# Nanobody edits against bacterial ribosomal protein uS10

The target is the bacterial small ribosomal subunit protein uS10.

Target sequence: MATQKIRIRLKAYDSKLLDQSAGEIVETAKRTGAKVAGPIPLPTRINKFTVLRSPHVDKKSREQFEIRTHKRLLDILEPTQQTLDALMKLDLSAGVDVEIKS

Starting nanobody, numbered sequentially along the chain: EVQLVESGGGLVQTGGSLRLSCTASGSISIFDLMGWYRQVPGTQYELVAGILSSGSALYEDSVKGRFTISRDNAKNTLYLQMNSLKPEDTGMYYCAGREGRPLKISWGQGTQVTVSS

Here is the predicted structure of the unmutated complex.
Amino acid sequence: MATQKIRIRLKAYDSKLLDQSAGEIVETAKRTGAKVAGPIPLPTRINKFTVLRSPHVDKKSREQFEIRTHKRLLDILEPTQQTLDALMKLDLSAGVDVEIKS
Amino acid sequence: EVQLVESGGGLVQTGGSLRLSCTASGSISIFDLMGWYRQVPGTQYELVAGILSSGSALYEDSVKGRFTISRDNAKNTLYLQMNSLKPEDTGMYYCAGREGRPLKISWGQGTQVTVSS
């Protein structure tokens, strides 16, 4: 009995888009006869940076911005050949990064 | 952009064997999923065999036990060993690789396999 698992990591700046994309993958996997564990949120990555508002440096002219990278993890259990075909052709919204691990 | 080129197709008798090769212009380690597709005349493309970066493989039911997919990252080559070939295996065979960053599928141009009775 083959007990294969496909691990999928999703990343996006937009958490709503990320959750929609994760749901799309879950539904697709279930349609191909696989089982799914997750999606599970992973820690959000926060990157901070500072931008000056004027060409002359001034403490009060500084602005601080942050970019949040949201992450989800899901496992496809008992994948089928149809599951691999669907993953090969997977087309998600722009702004969602998909990494397929095994 | 990585390009994929298939080779090893040809004409073979029923019961014979062929080994298909898919050579990449760059590292195949960028692909988290690779596979062989075929288009049998009058049908849609179908995934014959797929392989994960771990080396785990899944096969279409009609080829299980006869076909073996493998990848050699050092040679940047994907293989399909086809044994006990049948006339219904006749078709154009395509190599495909999937990247996740950016999300992109690369296809080869195909190699013809013809199995005569």
């Amino acid at each position: 009995m083959a007990t294969q698992k496909i691990r999928i990591r999703l990343k996006a700046y937009d958490s709503k888009l990320l959750d929609q994309s994760a749901g799309e993958i879950v539904e697709t996997a279930k349609r191909t006869g696989a089982k799914v564990a997750g999606p599970i949120p992973l820690p959000t990555r926060i990157n901070k940076f500072t931008v000056l508002r004027s060409p002359h440096v001034d403490k009060k002219s500084r602005e601080q911005f942050e970019i949040r990278t949201h992450k989800r993890l899901l496992d496809i259990l008992e994948p089928t050949q149809q599951t691999l075909d669907a993953l090969m052709k997977l087309d998600l919204s722009a702004g969602v990064d998909v990494e397929i691990k095994s | 952009e990585v390009q994929l080129v298939e080779s090893g197709g040809g004409l073979v008798q029923t019961g014979g064997s062929l080994r298909l090769s898919c050579t990449a212009s760059g590292s195949i380690s960028i692909f988290d999923l690779m596979g062989w597709y075929r288009q049998v005349p009058g049908t849609q493309y179908e995934l014959v065999a797929g392989i994960l970066s771990s080396g785990s493989a899944l096969y279409e039911d009609s080829v299980k036990g006869r076909f073996t997919i493998s990848r050699d990252n050092a040679k940047n080559t994907l293989y399909l060993q086809m044994n006990s070939l049948k006339p219904e295996d006749t078709g154009m065979y395509y190599c495909a690789g999937r990247e996740g960053r950016p999300l992109k599928i690369s296809w080869g141009q195909g190699t013809q396999v013809t199995v005569s009775s």

All structures and binding outcomes here are computational estimates, and none has been measured.

## 1. Y59Q

Y59Q, in CDR2, is predicted to impair binding. Binder Tyr59 only grazes target Gln81, and glutamine holds no steady contact. Binder Arg101 even gains a salt bridge to target Asp97, so the contacts do not explain the decline.

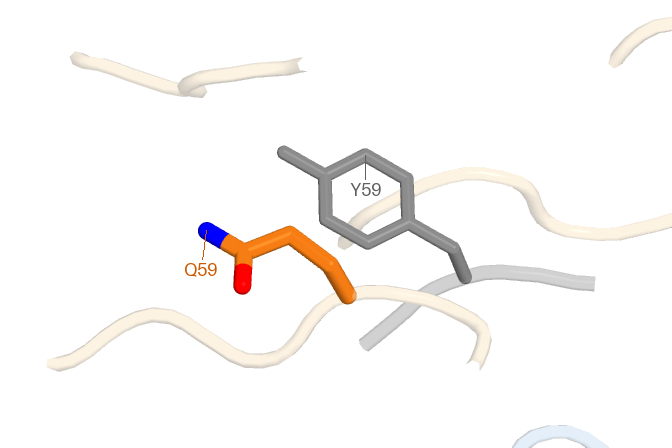
Y59Q, with no target residue near enough to draw; close-ups show old side chains in gray, new ones in orange and target residues in blue. Only one of the repeated predictions is pictured each time, with dashes for its possible hydrogen bonds; some don't hold up in repeat predictions, and the text doesn't count them.

## 2. D32Q

With D32Q in CDR1, the candidate is far more likely to bind, by the model, and becomes the working design. Binder Asp32 packs on target Ile100 and hydrogen-bonds to its backbone. Glutamine keeps the packing, extends it to target Lys101 and hydrogen-bonds instead to the terminal Ser102. Greater reach may help, as may removing a negative charge near target Glu99.

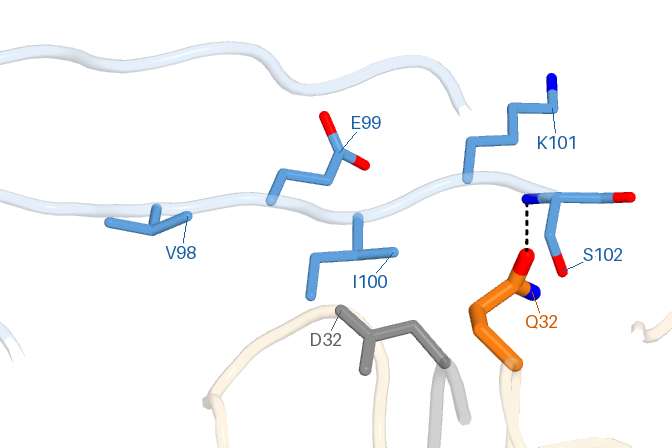
D32Q beside target Val98 through Ser102.

## 3. S54D/R98K/L103F

The calculation favors S54D/R98K/L103F, and all three edits carry forward. In CDR2, Asp54 trades serine's bonds to the backbone of target Ser102 for one to its side chain. In CDR3, Lys98 keeps arginine's hydrogen bonds to the target backbone at Met88 and Leu90, though not Leu87. Binder Phe103 adds target Leu92 to leucine's contacts with Leu90, Val98 and Ile100. The ring may fill this hydrophobic patch better, but its contribution is not isolated.

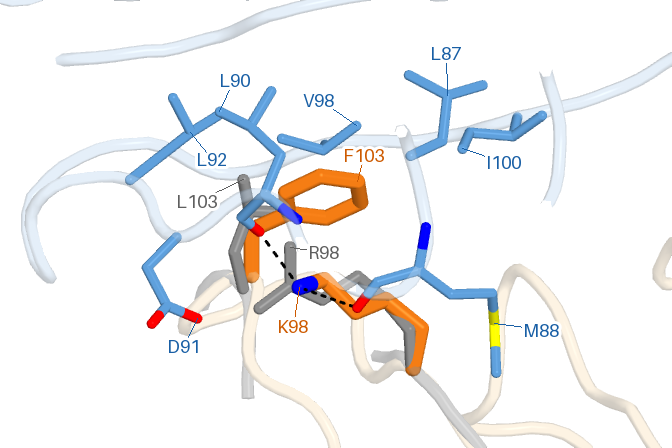
R98K and L103F near target Met88, Leu90, Leu92 and Val98, with the old binder laid onto the new pose.

## 4. L52Y/P102Y/K104R/I105K

L52Y/P102Y/K104R/I105K leaves predicted binding about the same and is not kept. In CDR2, Tyr52 adds packing on target Ile100. In CDR3, Tyr102 adds backbone hydrogen bonds to target Val96 and Asp97, Arg104 stays unengaged, and Lys105 gives up isoleucine's packing on target Met88. Gains and losses may cancel.

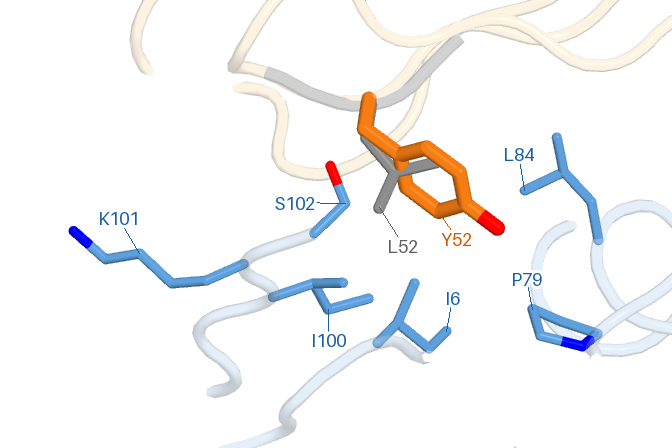
L52Y near target Ile6, Ile100 and Ser102.

## 5. D54K

The calculation is indifferent to D54K, so the binder retains Asp54. Lysine replaces the side-chain hydrogen bond to target Ser102 with a backbone one and packs on target Lys101 and Ser102. Tolerance of a charge reversal suggests that charge matters little at this CDR2 position.

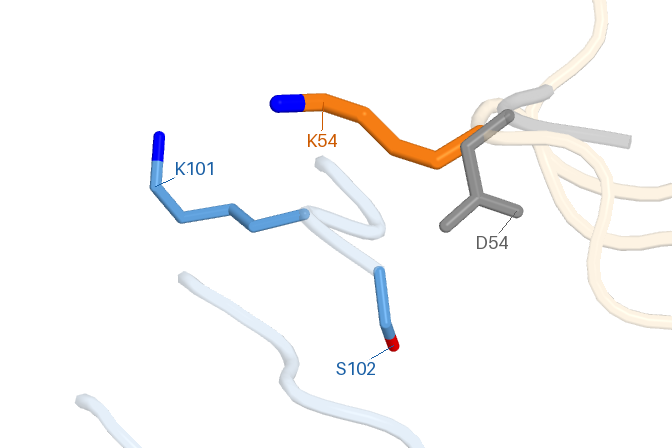
D54K beside target Lys101 and Ser102.

## 6. Q32N/L58I/Y59F/G100A

Q32N/L58I/Y59F/G100A is expected to reduce affinity and is dropped. The shorter binder Asn32 still holds target Ile100 but loses glutamine's packing on Val98 and Glu99, a possible cause. Binder Ile58 adds contacts with target Gln4 and Gln81, while Phe59 remains marginal. In CDR3, Ala100 preserves the backbone hydrogen bond to target Val98.

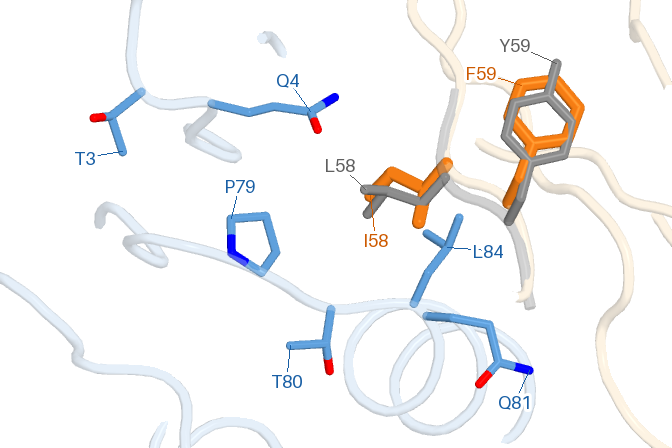
L58I and Y59F near target Gln4, Pro79, Gln81 and Leu84.

## 7. K98I

K98I is strongly disfavored by the calculation, and the binder keeps Lys98. Isoleucine still packs on target Met88 but cannot donate lysine's hydrogen bonds to the backbone of Met88 and Leu90. Carbonyls at the end of a helix, as here, suit a positive donor, so this single edit suggests that the bonds are an important anchor.

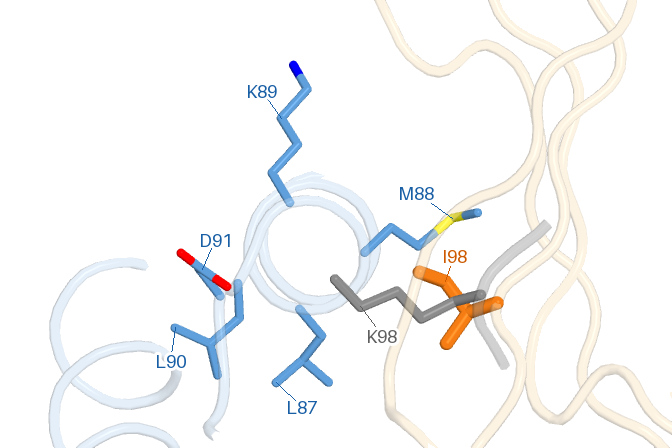
K98I beside target Leu87 through Asp91.

## 8. Y59R

Expected affinity holds steady with Y59R, which is not adopted. Binder Arg59, like glutamine earlier, loses tyrosine's faint touch on target Gln81. Direct contacts do not explain why the two replacements fare differently.

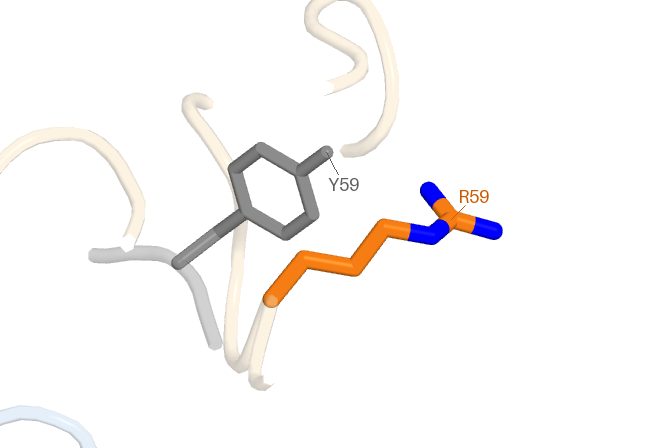
Y59R, with no target residue near enough to draw.

## 9. D54S/K98R/G100S/F103L

This candidate, D54S/K98R/G100S/F103L, is less likely to bind, by the model, and is set aside. Three edits undo those of candidate 3: binder Ser54 and Arg98 recover earlier hydrogen bonds, while Leu103 loses target Leu92. Binder Ser100 exchanges glycine's backbone bond to target Val98 for contacts with Ile100. Either loss could contribute.

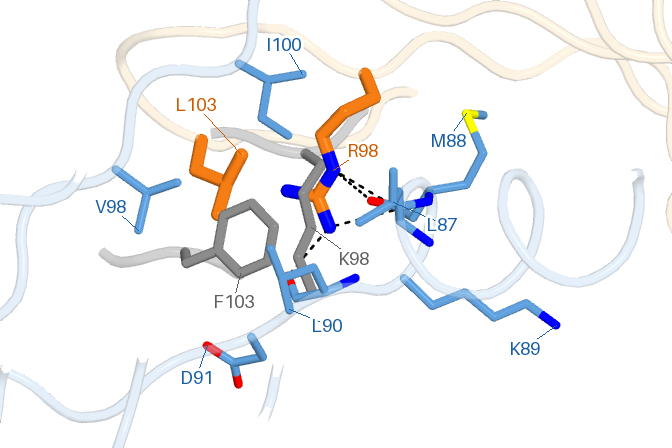
K98R and F103L near target Met88, Leu90, Val98 and Ile100.

## 10. G35A

G35A, in CDR1, makes no clear difference to predicted binding and is not retained. The added methyl turns a glancing contact with target Met88 into packing. Several binder residues already cover that methionine, so another may add little.

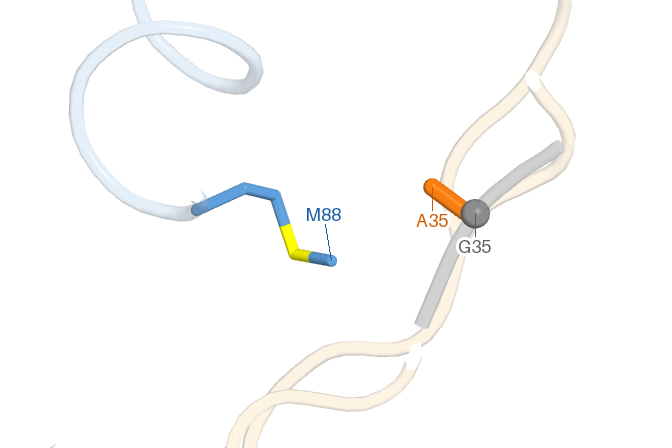
G35A beside target Met88.

## 11. L33F/L52E/G100P/R101N

L33F/L52E/G100P/R101N is predicted to impair binding severely and is discarded. The model cannot place this binder reliably, so its contacts are unknown. Binder Phe33 might crowd target Leu84 and Met88, and Glu52 puts charge where leucine meets target Ile6. Binder Pro100 lacks a backbone NH for pairing with target Val98, and Asn101 shortens the side chain that lay against target Asp97.

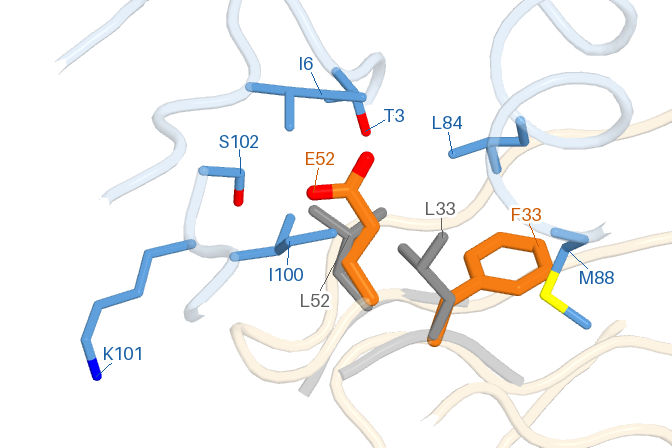
L33F and L52E near target Ile6, Leu84, Met88 and Ile100, with the variant laid onto the earlier design's pose.

## 12. L33V/D54S/Y59G/A96K

The calculation disfavors L33V/D54S/Y59G/A96K, leaving the working design unchanged. In CDR1, the smaller Val33 keeps target Leu84 and Met88 but loses Leu87 and Ile100, perhaps underfilling this hydrophobic site. Binder Ser54 still hydrogen-bonds to target Ser102, and Gly59 and CDR3 Lys96 remain as marginal as their predecessors.

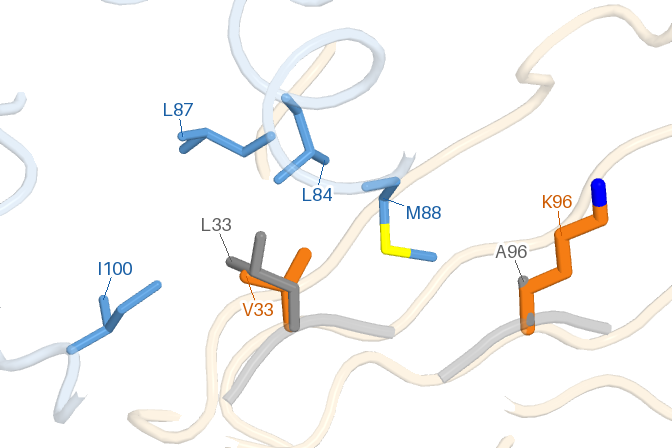
L33V and A96K near target Leu84, Leu87, Met88 and Ile100.

## 13. S56Y/G97D/K98A

Expected affinity falls sharply with S56Y/G97D/K98A, and the edits are dropped. In CDR2, Tyr56 replaces a hydrogen bond to target Ser102 with packing. In CDR3, Asp97 only brushes target Met88, as glycine does, and Ala98 loses lysine's bonds to the target backbone. That echoes K98I, although binder Gly100 also loses its pairing with target Val98.

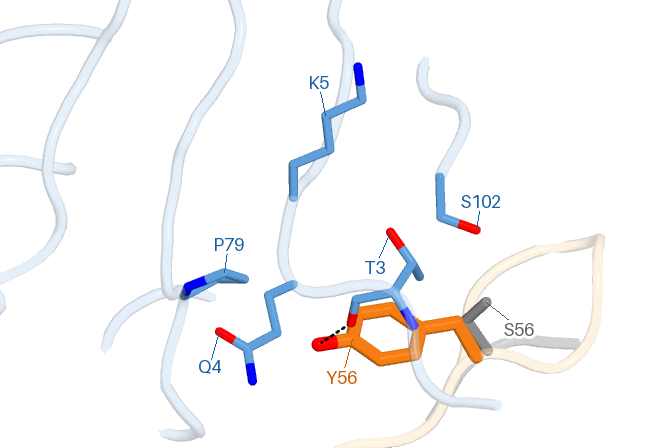
S56Y near target Thr3, Gln4, Lys5, Pro79 and Ser102.

## 14. Q32H/S53R/G100P/F103L

Q32H/S53R/G100P/F103L is far less likely to bind, by the model, and is not kept. Binder His32 retains most of glutamine's contacts, and CDR2 Arg53 stays peripheral. Binder Pro100 loses the backbone bond to target Val98, while Leu103 loses target Leu90 and Ile100. A weaker CDR3 grip on this strand is a plausible cause.

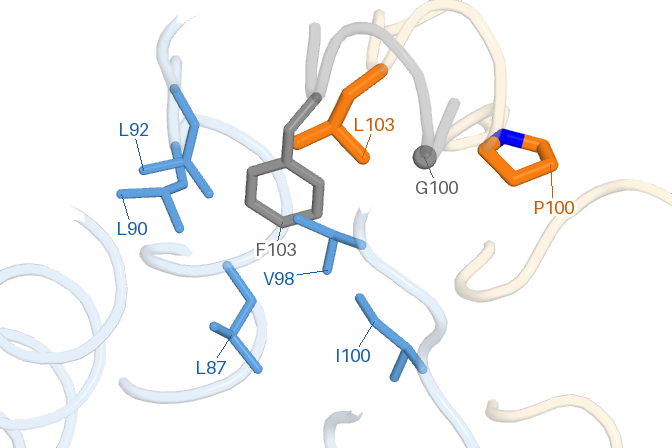
F103L and G100P near target Leu90, Leu92, Val98 and Ile100.

## 15. L33I/D54N/A57W/K104Y

L33I/D54N/A57W/K104Y is expected to enhance affinity and becomes the working design. Binder Ile33 keeps leucine's contacts except target Leu87, and Asn54 shifts its hydrogen bond from target Ser102 to the Lys101 backbone. In CDR2, Trp57 packs on target Met1 and Ala2 and forms backbone bonds with Met1 and Thr3, which alanine scarcely reaches. Binder Tyr104 packs on target Asp91, where lysine has no steady contact. The broader interface may explain the gain, though no edit is tested alone.

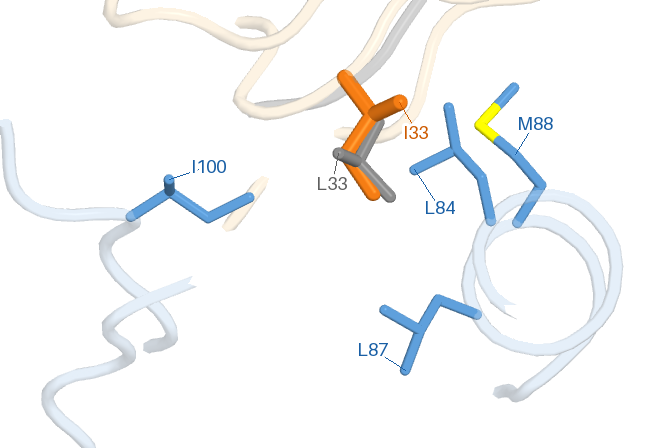
L33I near target Leu84, Leu87, Met88 and Ile100.

## 16. L58K

L58K, in CDR2, is predicted to impair binding, so the binder keeps Leu58. Leucine packs on target Thr3, Pro79, Thr80 and Leu84, whereas lysine makes no lasting contact. This uncharged patch appears to prefer a hydrophobic side chain.

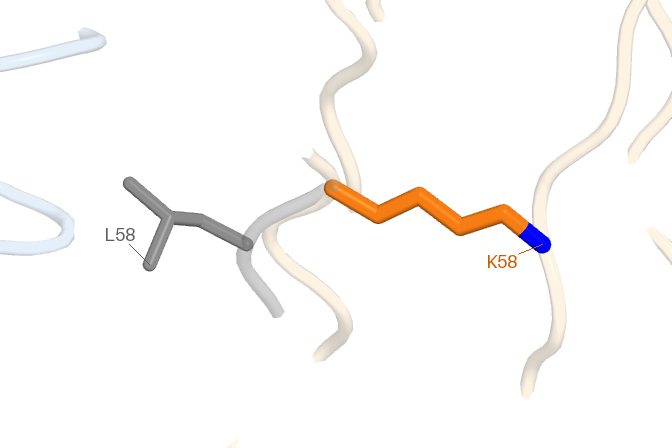
L58K, with the old binder laid onto the new pose and no target residue near enough to draw.

## 17. Q32D/K98Q/G100L

The calculation strongly disfavors Q32D/K98Q/G100L, which yields no reliable pose and is discarded. Binder Asp32 reverses the earlier favored edit. Binder Gln98 cannot form the salt bridge that lysine now makes with target Asp91, and Leu100 adds bulk where the backbone pairs with target Val98. Their separate effects are unknown.

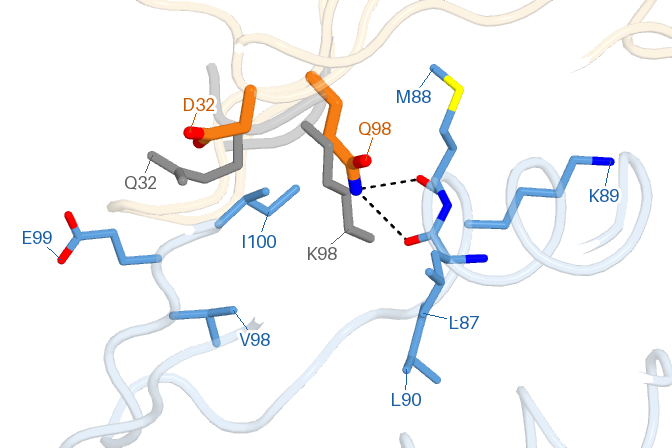
K98Q and Q32D near target Met88, Leu90, Glu99 and Ile100.

## Final design and target preferences

Candidate 15 is the best overall, with a confidently modelled interface and far better predicted binding than the start. It carries D32Q/L33I/S54N/A57W/R98K/L103F/K104Y.

Final sequence: EVQLVESGGGLVQTGGSLRLSCTASGSISIFQIMGWYRQVPGTQYELVAGILSNGSWLYEDSVKGRFTISRDNAKNTLYLQMNSLKPEDTGMYYCAGKEGRPFYISWGQGTQVTVSS

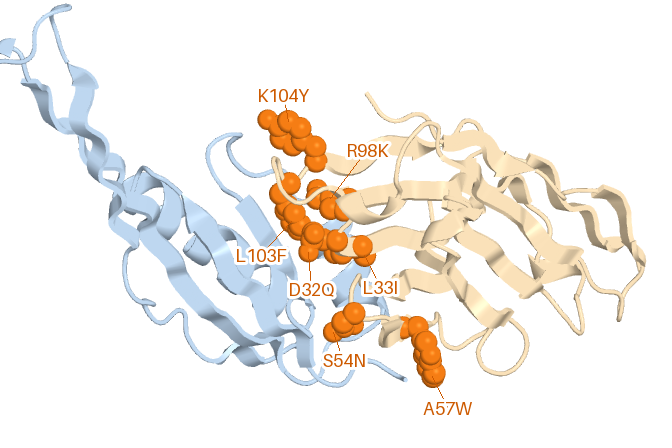
The final complex, with the target in pale blue, the binder in pale orange and side chains that differ from the start as orange spheres.

The predictions favor a binder that covers the target helix around Leu84 and Met88 and pairs with the strand around Val98 and Ile100. Single edits give the clearest guidance: glutamine over aspartate at binder position 32, a positive donor such as lysine at 98 for the backbone of target Met88 and Leu90, and hydrophobic leucine over lysine at 58. Framework Tyr37 and Leu47, never edited, also hold the helix.

Combined edits give weaker support for leucine or isoleucine at binder position 33, glycine at 100 and phenylalanine at 103, along with Trp57 at the target's N-terminus and Tyr104 beside target Asp91. Binder position 54 tolerates either charge. The predictions argue against removing the donor at 98 and, less directly, against proline at 100 or a smaller side chain at 33. Extra contacts alone, as at binder position 35, need not raise expected affinity.